# Tuning a nanobody against a Runella HTH LytTR-type domain-containing protein

Target sequence: MRFLQFDKDKLADVFLFEAERNYTMVYYHNGHRDVYSFPLKRFHEFLLNEPSFVRIHKSYLVNRRYIKAIARDHIQLHNGQFLPVARRREV

Starting nanobody, numbered sequentially along the chain: DVQLVESGGGLVQPGGSLRLSCAASESIFRGSTMAWYRQGPGEQRELVAVIFSSGIPVYADSVKGRFTISRDNAKNMVYLLMSNLRPEDTAVYYCNRQFGEPWGQGTQVTVSS

Predicted structure:
């Protein structure tokens, strides 16, 4: 049986978890990236008690601290990138 | 293997129009947010526009009202229609999935009288 093992001390440095098929890409603010053989749902469940992280889309679990602007159907990150917000989700 | 091919760049006078095309591999394109970026001489690459897999576009303030991004999901193609071009739009234009690597070679757009 496989358990998700992620060092929660790294969470402050993560701006985004992105679903990629059955993998999750982890993006750090310094440009580093990791990949985990777990779906994004497992990270979402793992982080339920972490108020900084919000699931904005089936593909995106974002760190609120890195959000620059919030619009009705998308957000802008401080790095200038845009992410969609699914119709039934809130930021 | 070449996974991103940008085309349609060229020399144009101020006020002119160009349509850029991007052919992407299915592995890059399917289900992804696609984007156009540009890089001027001595500058960092900057985001120009994105188009979400839903088809909803978002634009940088510098190009709003002048540029239109679109996608053809059946052909794995992304387009950038550029209108009312200005000298400051001169750059190499790149397409990619958002947060994607590696990059294609880009296509040069030069706006000069």

All structures and effects on binding described here are computational predictions, not measurements.

## 1. Ile56Lys and Val58Leu

Does the variant with Ile56Lys and Val58Leu qualify as an improvement in predicted binding? It qualifies, and it becomes the reference, the design that subsequent variants build on and are compared with.

Both positions lie in the binder's CDR2 loop. Ile56 only grazes Asp73, in a target loop, whereas the positively charged Lys56 rests against it and forms a salt bridge. Leu58, like the smaller valine, lies against the target's His74 and Phe82. The new charge pair is a plausible cause, though leucine may also fit more snugly.

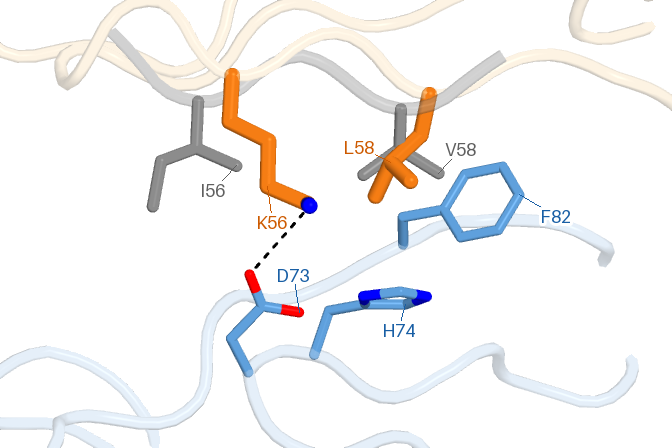
Ile56Lys and Val58Leu beside the target's Asp73, His74 and Phe82, with old side chains gray, new ones orange and target residues blue. Only one of the repeated predictions is pictured each time, with dashes for its possible hydrogen bonds; the text follows the consensus of the predictions, so the two can differ.

## 2. Arg30Ser and Glu101Gln

Does Arg30Ser with Glu101Gln gain or lose affinity relative to the reference? It is predicted to lose affinity, so neither replacement is kept.

Binder position 30, in CDR1, has no lasting contact as arginine or serine. Position 101, in CDR3, only brushes the target's Arg33 either way. The contacts don't explain the loss, although neutral glutamine may give up some attraction to that arginine.

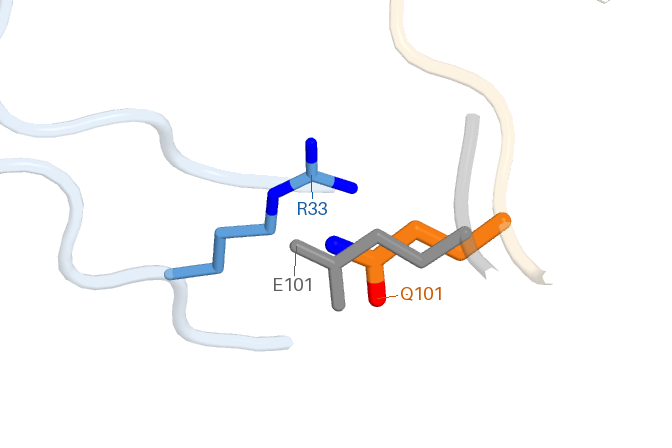
Glu101Gln beside the target's Arg33.

## 3. Leu58Val and Gln98Leu

After Leu58Val and Gln98Leu, does the binder attach better? No, it is predicted to attach far less well, with no reliable placement on the target.

In the reference, Gln98 in CDR3 leans on the target's Gln81 and hydrogen-bonds to the backbone of Phe82. A leucine side chain cannot make such a bond, which may matter more than restoring the starting valine at 58.

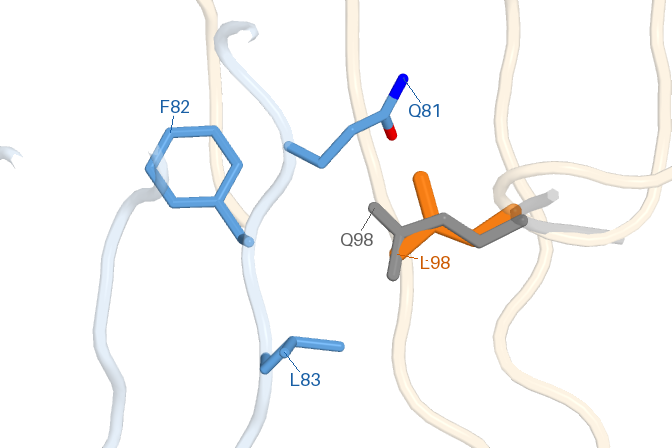
Gln98Leu, laid onto the reference's pose, with the target's Gln81, Phe82 and Leu83.

## 4. Tyr59Arg and Phe99Tyr

Is Tyr59Arg with Phe99Tyr affinity-enhancing, affinity-reducing or neutral? It is predicted to be strongly affinity-reducing.

The binder's Phe99, in CDR3, nestles among the target's Phe15, Leu16, Tyr27, Gln81 and Leu83. Tyr99 retains a backbone hydrogen bond to the target's Arg33, but loses both leucines and picks up Asn79 as the binder shifts. Its hydroxyl may suit this oily patch poorly. Arg59, in CDR2, also loses tyrosine's faint contact with the target's Phe82.

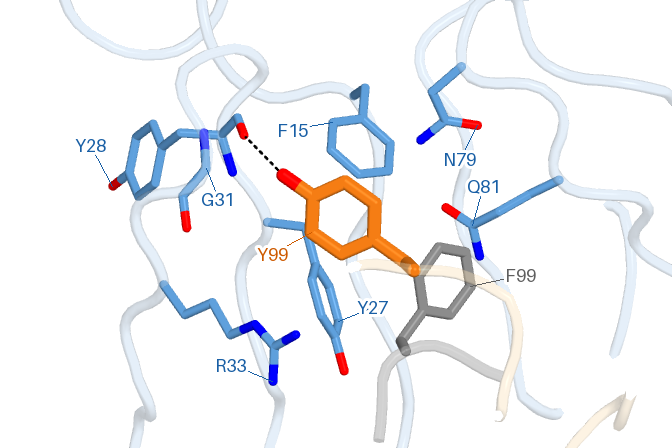
Phe99Tyr with the target's Phe15, Tyr27, Tyr28, Gly31, Arg33, Asn79 and Gln81.

## 5. Phe52Ile and Lys56Arg

Do Phe52Ile and Lys56Arg earn a place by improving binding? They don't; predicted binding falls sharply, and the docking becomes uncertain.

The reference's Phe52, in CDR2, spans the target's His74, Phe82, Leu83 and Pro84. Isoleucine is hydrophobic too, but lacks the broad, flat ring. Since Arg56 preserves the positive charge that pairs with the target's Asp73, the missing ring is the likelier cause.

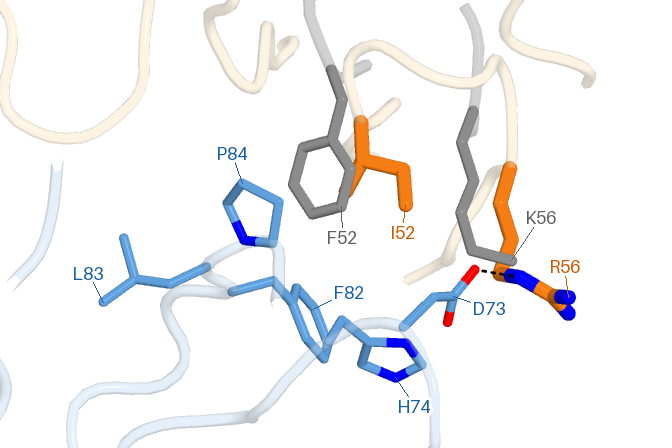
Phe52Ile and Lys56Arg with the target's Asp73, His74, Phe82, Leu83 and Pro84.

## 6. Phe52Leu and Leu58Gln

Is affinity gained or lost with Phe52Leu and Leu58Gln? A great deal is predicted to be lost, and no dependable pose emerges.

Both original side chains cover the target's His74 and Phe82. Shrinking one and making the other polar probably weakens this shared hydrophobic contact.

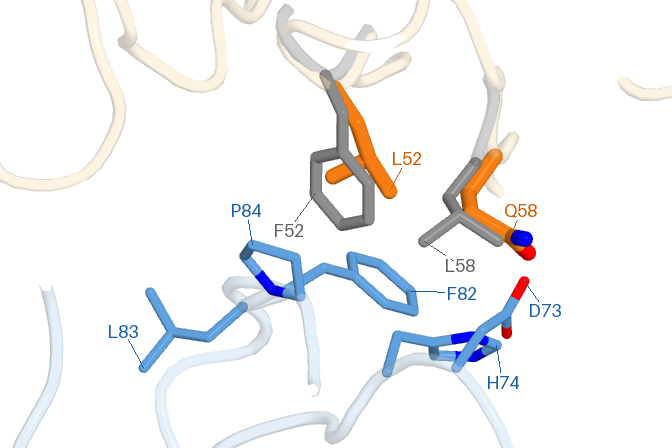
Phe52Leu and Leu58Gln with the target's Asp73, His74, Phe82, Leu83 and Pro84.

## 7. Phe52Glu and Tyr59Arg

Does the binder hold on better after Phe52Glu and Tyr59Arg? No, its modelled hold is much poorer, and its position is unresolved.

Glutamate would bring a charge to the largely nonpolar surface that Phe52 covers, where shedding water is costly. The binder's Tyr59 has only a marginal contact to lose, though its replacement could contribute.

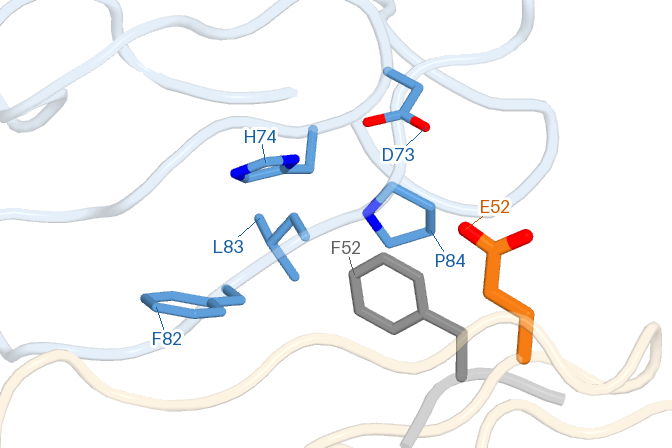
Phe52Glu with the target's Asp73, His74, Phe82, Leu83 and Pro84.

## 8. Phe52Leu and Leu58Thr

How should Phe52Leu with Leu58Thr be classified? It is strongly affinity-reducing in the prediction, without a trustworthy pose.

Threonine is shorter and more polar than leucine. With the ring at 52 also gone, too little nonpolar surface may remain to cover the target's His74 and Phe82.

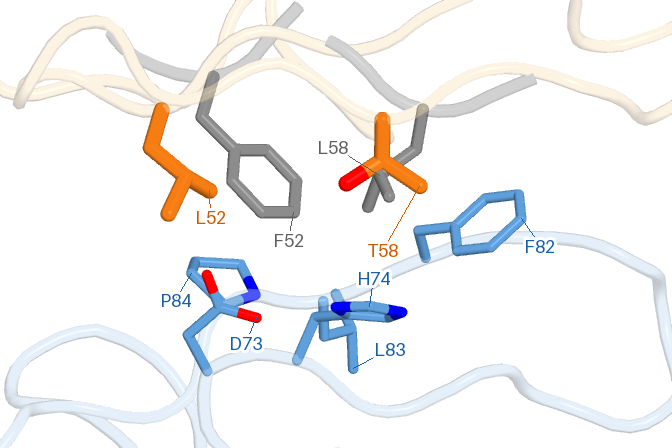
Phe52Leu and Leu58Thr with the target's Asp73, His74, Phe82, Leu83 and Pro84.

## 9. Arg30Ser and Thr33Asn

Does Arg30Ser with Thr33Asn qualify as an improvement? It qualifies; predicted binding rises greatly, and this variant becomes the reference.

In CDR1, the binder's Thr33 hardly reaches the target's Tyr60, but the longer Asn33 hydrogen-bonds to it. The binder's Gln98 also trades packing against the target's Gln81 for a hydrogen bond.

Ser30 makes no stable contact, though it removes a positive charge that sits near the target's Arg21 in the starting design. Because Arg30Ser also appears in the weaker variant 2, Asn33 is the likelier contributor, but neither is tested alone.

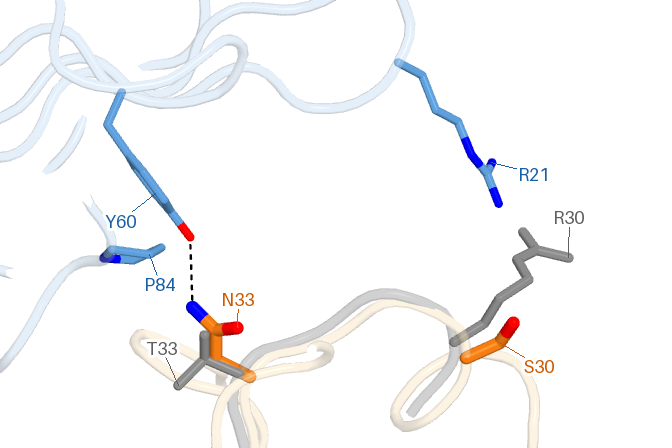
Thr33Asn and Arg30Ser with the target's Arg21, Tyr60 and Pro84.

## 10. Asn33Asp and Leu58Val

Do Asn33Asp and Leu58Val bring a gain or a loss in affinity? They bring a predicted loss, and both are dropped.

The binder's Asp33 still bonds to the target's Tyr60, and Val58 still meets His74 and Phe82. However, the binder's Gln98 loses its hydrogen bond to the target's Gln81, which framework residue Leu47 now touches. The added charge or the smaller side chain may subtly alter the fit.

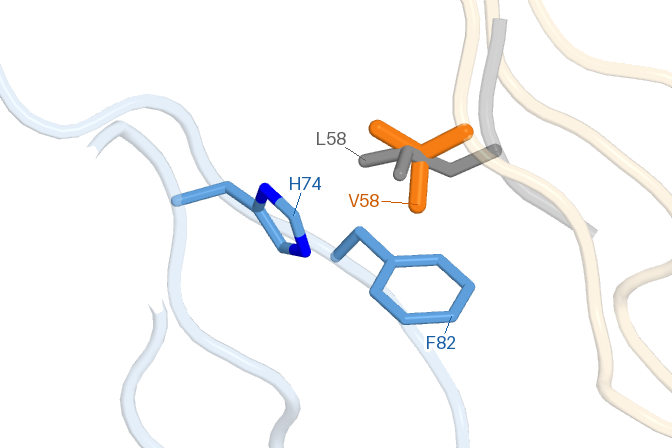
Leu58Val with the target's His74 and Phe82.

## 11. Val50Leu and Glu101Asp

Is attachment better after Val50Leu and Glu101Asp? No, it is computed to be weaker.

In the present reference, Glu101 both lies along the target's Arg33 and forms a salt bridge with it. The shorter aspartate keeps the bridge but loses the packing. Leu50, in CDR2, touches the target's Phe82 as valine does, though its bulk may fit less comfortably.

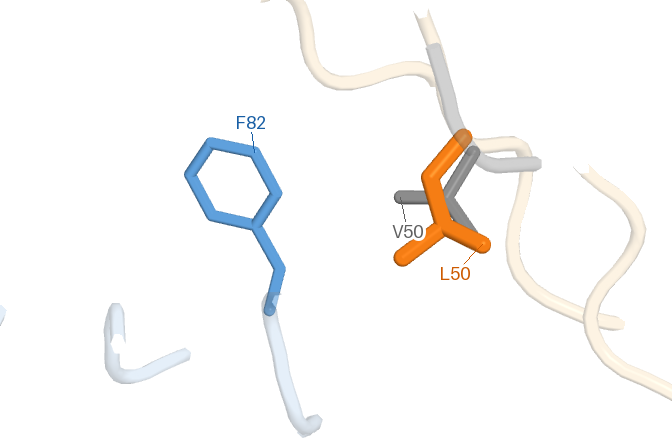
Val50Leu with the target's Phe82.

## 12. Phe52Ala and Lys56Met

Does Phe52Ala with Lys56Met enhance affinity, reduce it or leave it unchanged? It greatly reduces predicted affinity and leaves no credible pose.

Alanine removes the ring that covers the target's His74 and Phe82 through Pro84, while uncharged methionine cannot form a salt bridge with Asp73. Either loss could contribute.

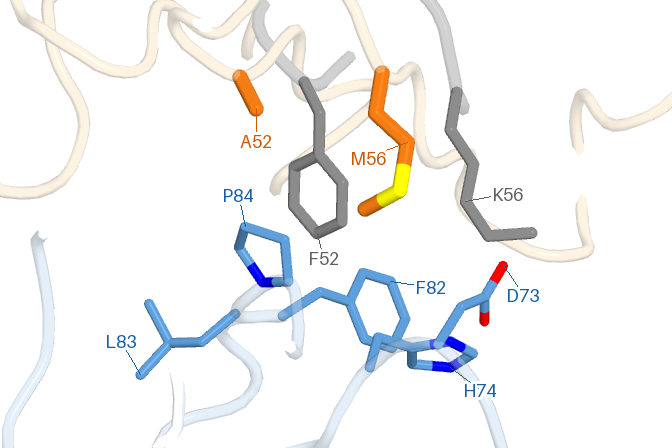
Phe52Ala and Lys56Met with the target's Asp73, His74, Phe82, Leu83 and Pro84.

## 13. Leu58Thr and Arg97Gly

Do Leu58Thr and Arg97Gly make the cut as an improvement? They don't; predicted binding drops steeply.

Thr58 still touches the target's His74 and Phe82, and the binder's Gln98 gains packing against Gln81. Arg97, in CDR3, bridges to the target's Glu18 in the starting design but only skims Glu20 in the reference, and glycine loses even that. These small changes don't account for the drop, although glycine might loosen the loop carrying Gln98 and Phe99.

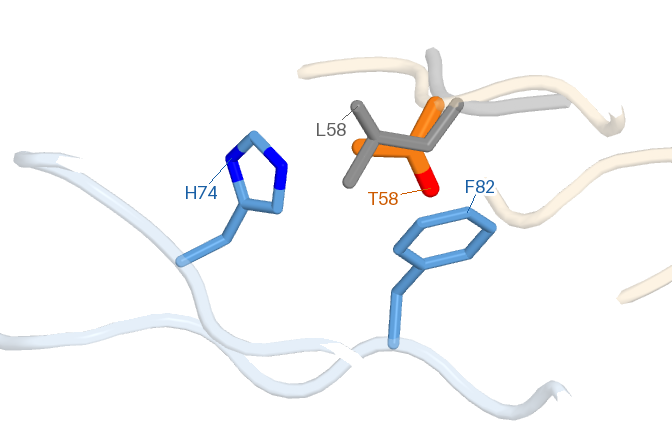
Leu58Thr with the target's His74 and Phe82.

## 14. Asn33Ile and Phe52Leu

Does Asn33Ile with Phe52Leu gain or lose affinity? It loses heavily in the prediction.

The binder's Ile33 presses against the target's Tyr60 and Pro84 but gives up the hydrogen bond. Leu52 reaches only Pro84, losing His74, Phe82 and Leu83. The binder's Leu47 and Gln98 now rest on the target's Gln81, but Gln98 no longer bonds to it. The added packing apparently cannot make up for these losses.

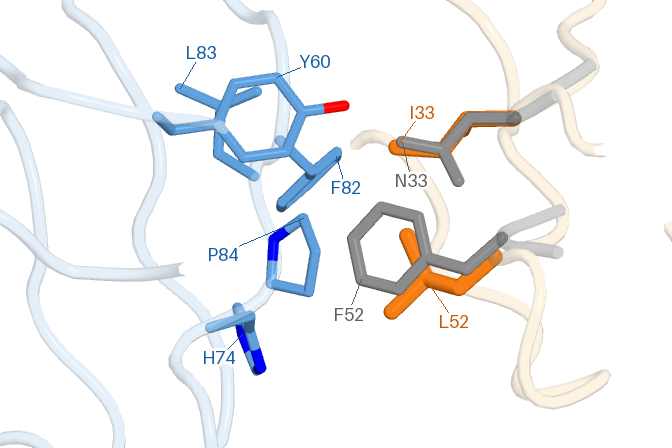
Phe52Leu and Asn33Ile with the target's Tyr60, His74, Phe82, Leu83 and Pro84.

## 15. Asn33Ser and Val50Arg

Does the binder attach more firmly with Asn33Ser and Val50Arg? No, it is expected to attach far more weakly, with no settled orientation.

Serine may be too short to preserve Asn33's bond to the target's Tyr60. Arginine would also put a long, charged side chain where the compact Val50 meets the target's Phe82.

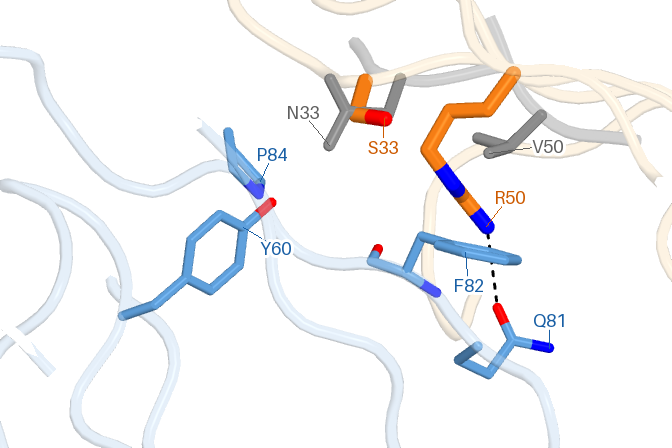
Val50Arg and Asn33Ser with the target's Tyr60, Gln81, Phe82 and Pro84.

## 16. Leu58Phe and Gln98Met

Is Leu58Phe with Gln98Met enhancing, reducing or neutral for affinity? It is predicted to be severely reducing, and the complex cannot be modelled with confidence.

Methionine resembles glutamine in length but lacks the amide suited to hydrogen bonding with the target's Gln81 and Phe82 backbone. Phe58 may also crowd the target's His74 and Phe82.

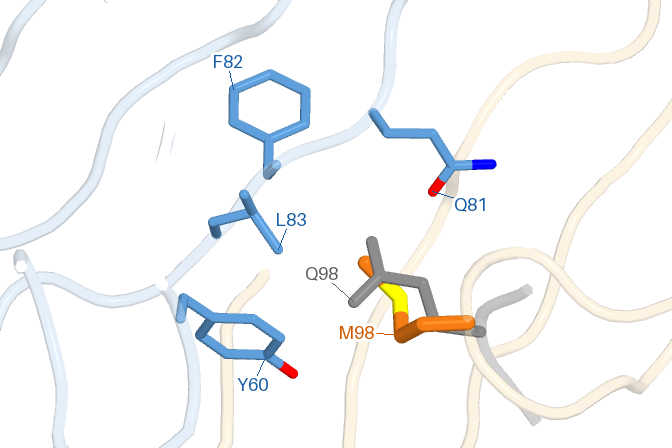
Gln98Met with the target's Tyr60, Gln81, Phe82 and Leu83.

## 17. Phe52Leu and Leu58Val

Does Phe52Leu with Leu58Val count as an improvement? It doesn't; computed binding falls a long way, and no convincing pose remains.

Both side chains stay hydrophobic but offer less surface to the target's His74 and Phe82. Variant 10 stays docked with Val58, which points toward the loss of Phe52, although that variant also differs at binder position 33.

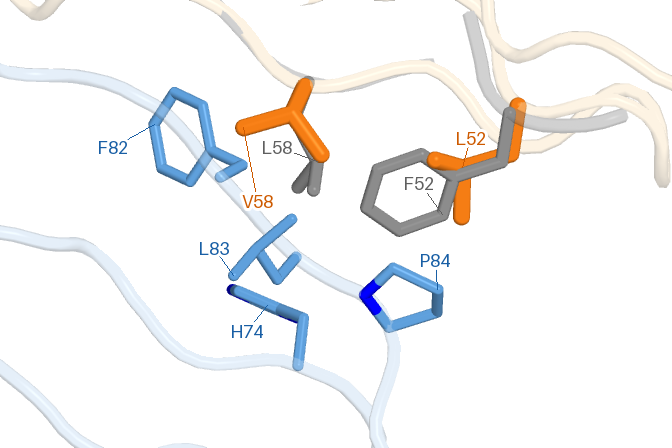
Phe52Leu and Leu58Val, laid onto the reference's pose, with the target's His74, Phe82, Leu83 and Pro84.

## 18. Asn33His and Val50Ile

Do Asn33His and Val50Ile raise or lower affinity? They are predicted to lower it greatly.

The binder's His33 keeps the bond to the target's Tyr60 and adds contact with Pro84, while Ile50 still meets Phe82. Yet the binder moves, perhaps to accommodate the larger side chains. Its Gln98 gains packing on the target's Gln81 and Phe82, but both Gln98 and framework residue Tyr37 lose their hydrogen bonds to Gln81, and Phe99 leaves the target's Phe15.

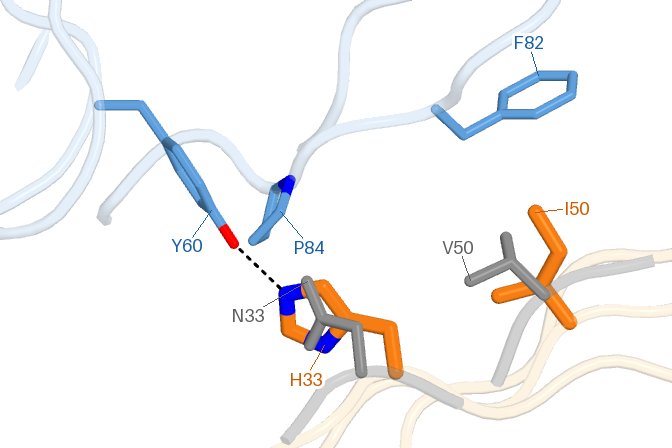
Asn33His and Val50Ile with the target's Tyr60, Phe82 and Pro84.

## What this target wants

The best design is variant 9, carrying Arg30Ser, Thr33Asn, Ile56Lys and Val58Leu. It is predicted to bind far better than the start, with a confidently modelled interface.

Final sequence: DVQLVESGGGLVQPGGSLRLSCAASESIFSGSNMAWYRQGPGEQRELVAVIFSSGKPLYADSVKGRFTISRDNAKNMVYLLMSNLRPEDTAVYYCNRQFGEPWGQGTQVTVSS

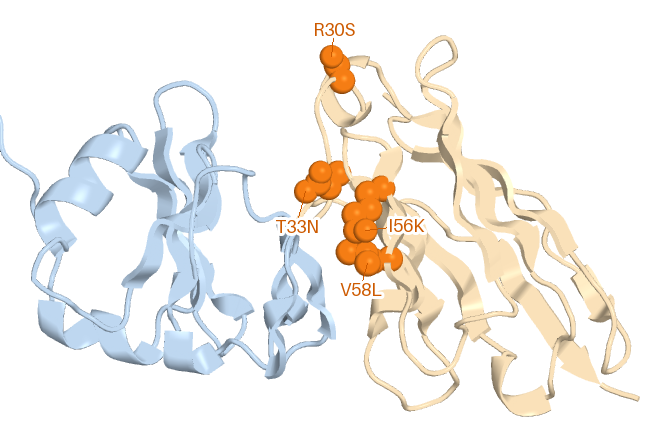
The final complex, with the target pale blue, the binder pale orange and side chains that differ from the start as orange spheres.

Every variant pairs two replacements, so preferences at single positions are inferences.

The predictions favor hydrophobic cover for the target's strand residue Phe82, supplied by the binder's Leu47, compact Val50, aromatic Phe52 and Leu58, with the last two also covering His74. Every variant replacing Phe52 fares far worse. A second ring, the binder's Phe99, suits the patch around the target's Phe15, Leu16, Tyr27 and Leu83.

Around these contacts, the predictions favor well-matched polar partners: the binder's Asn33 for the target's Tyr60, Tyr37 and Gln98 for Gln81, and Gln98 again for the Phe82 backbone. They also favor opposite charges, with the binder's Lys56 at the target's Asp73 and Glu101 at its Arg33.

They argue against losing the ring at binder position 52, enlarging 50, departing from Asn33 or Leu58, making 98 nonpolar, adding a hydroxyl at 99 or putting glycine at 97.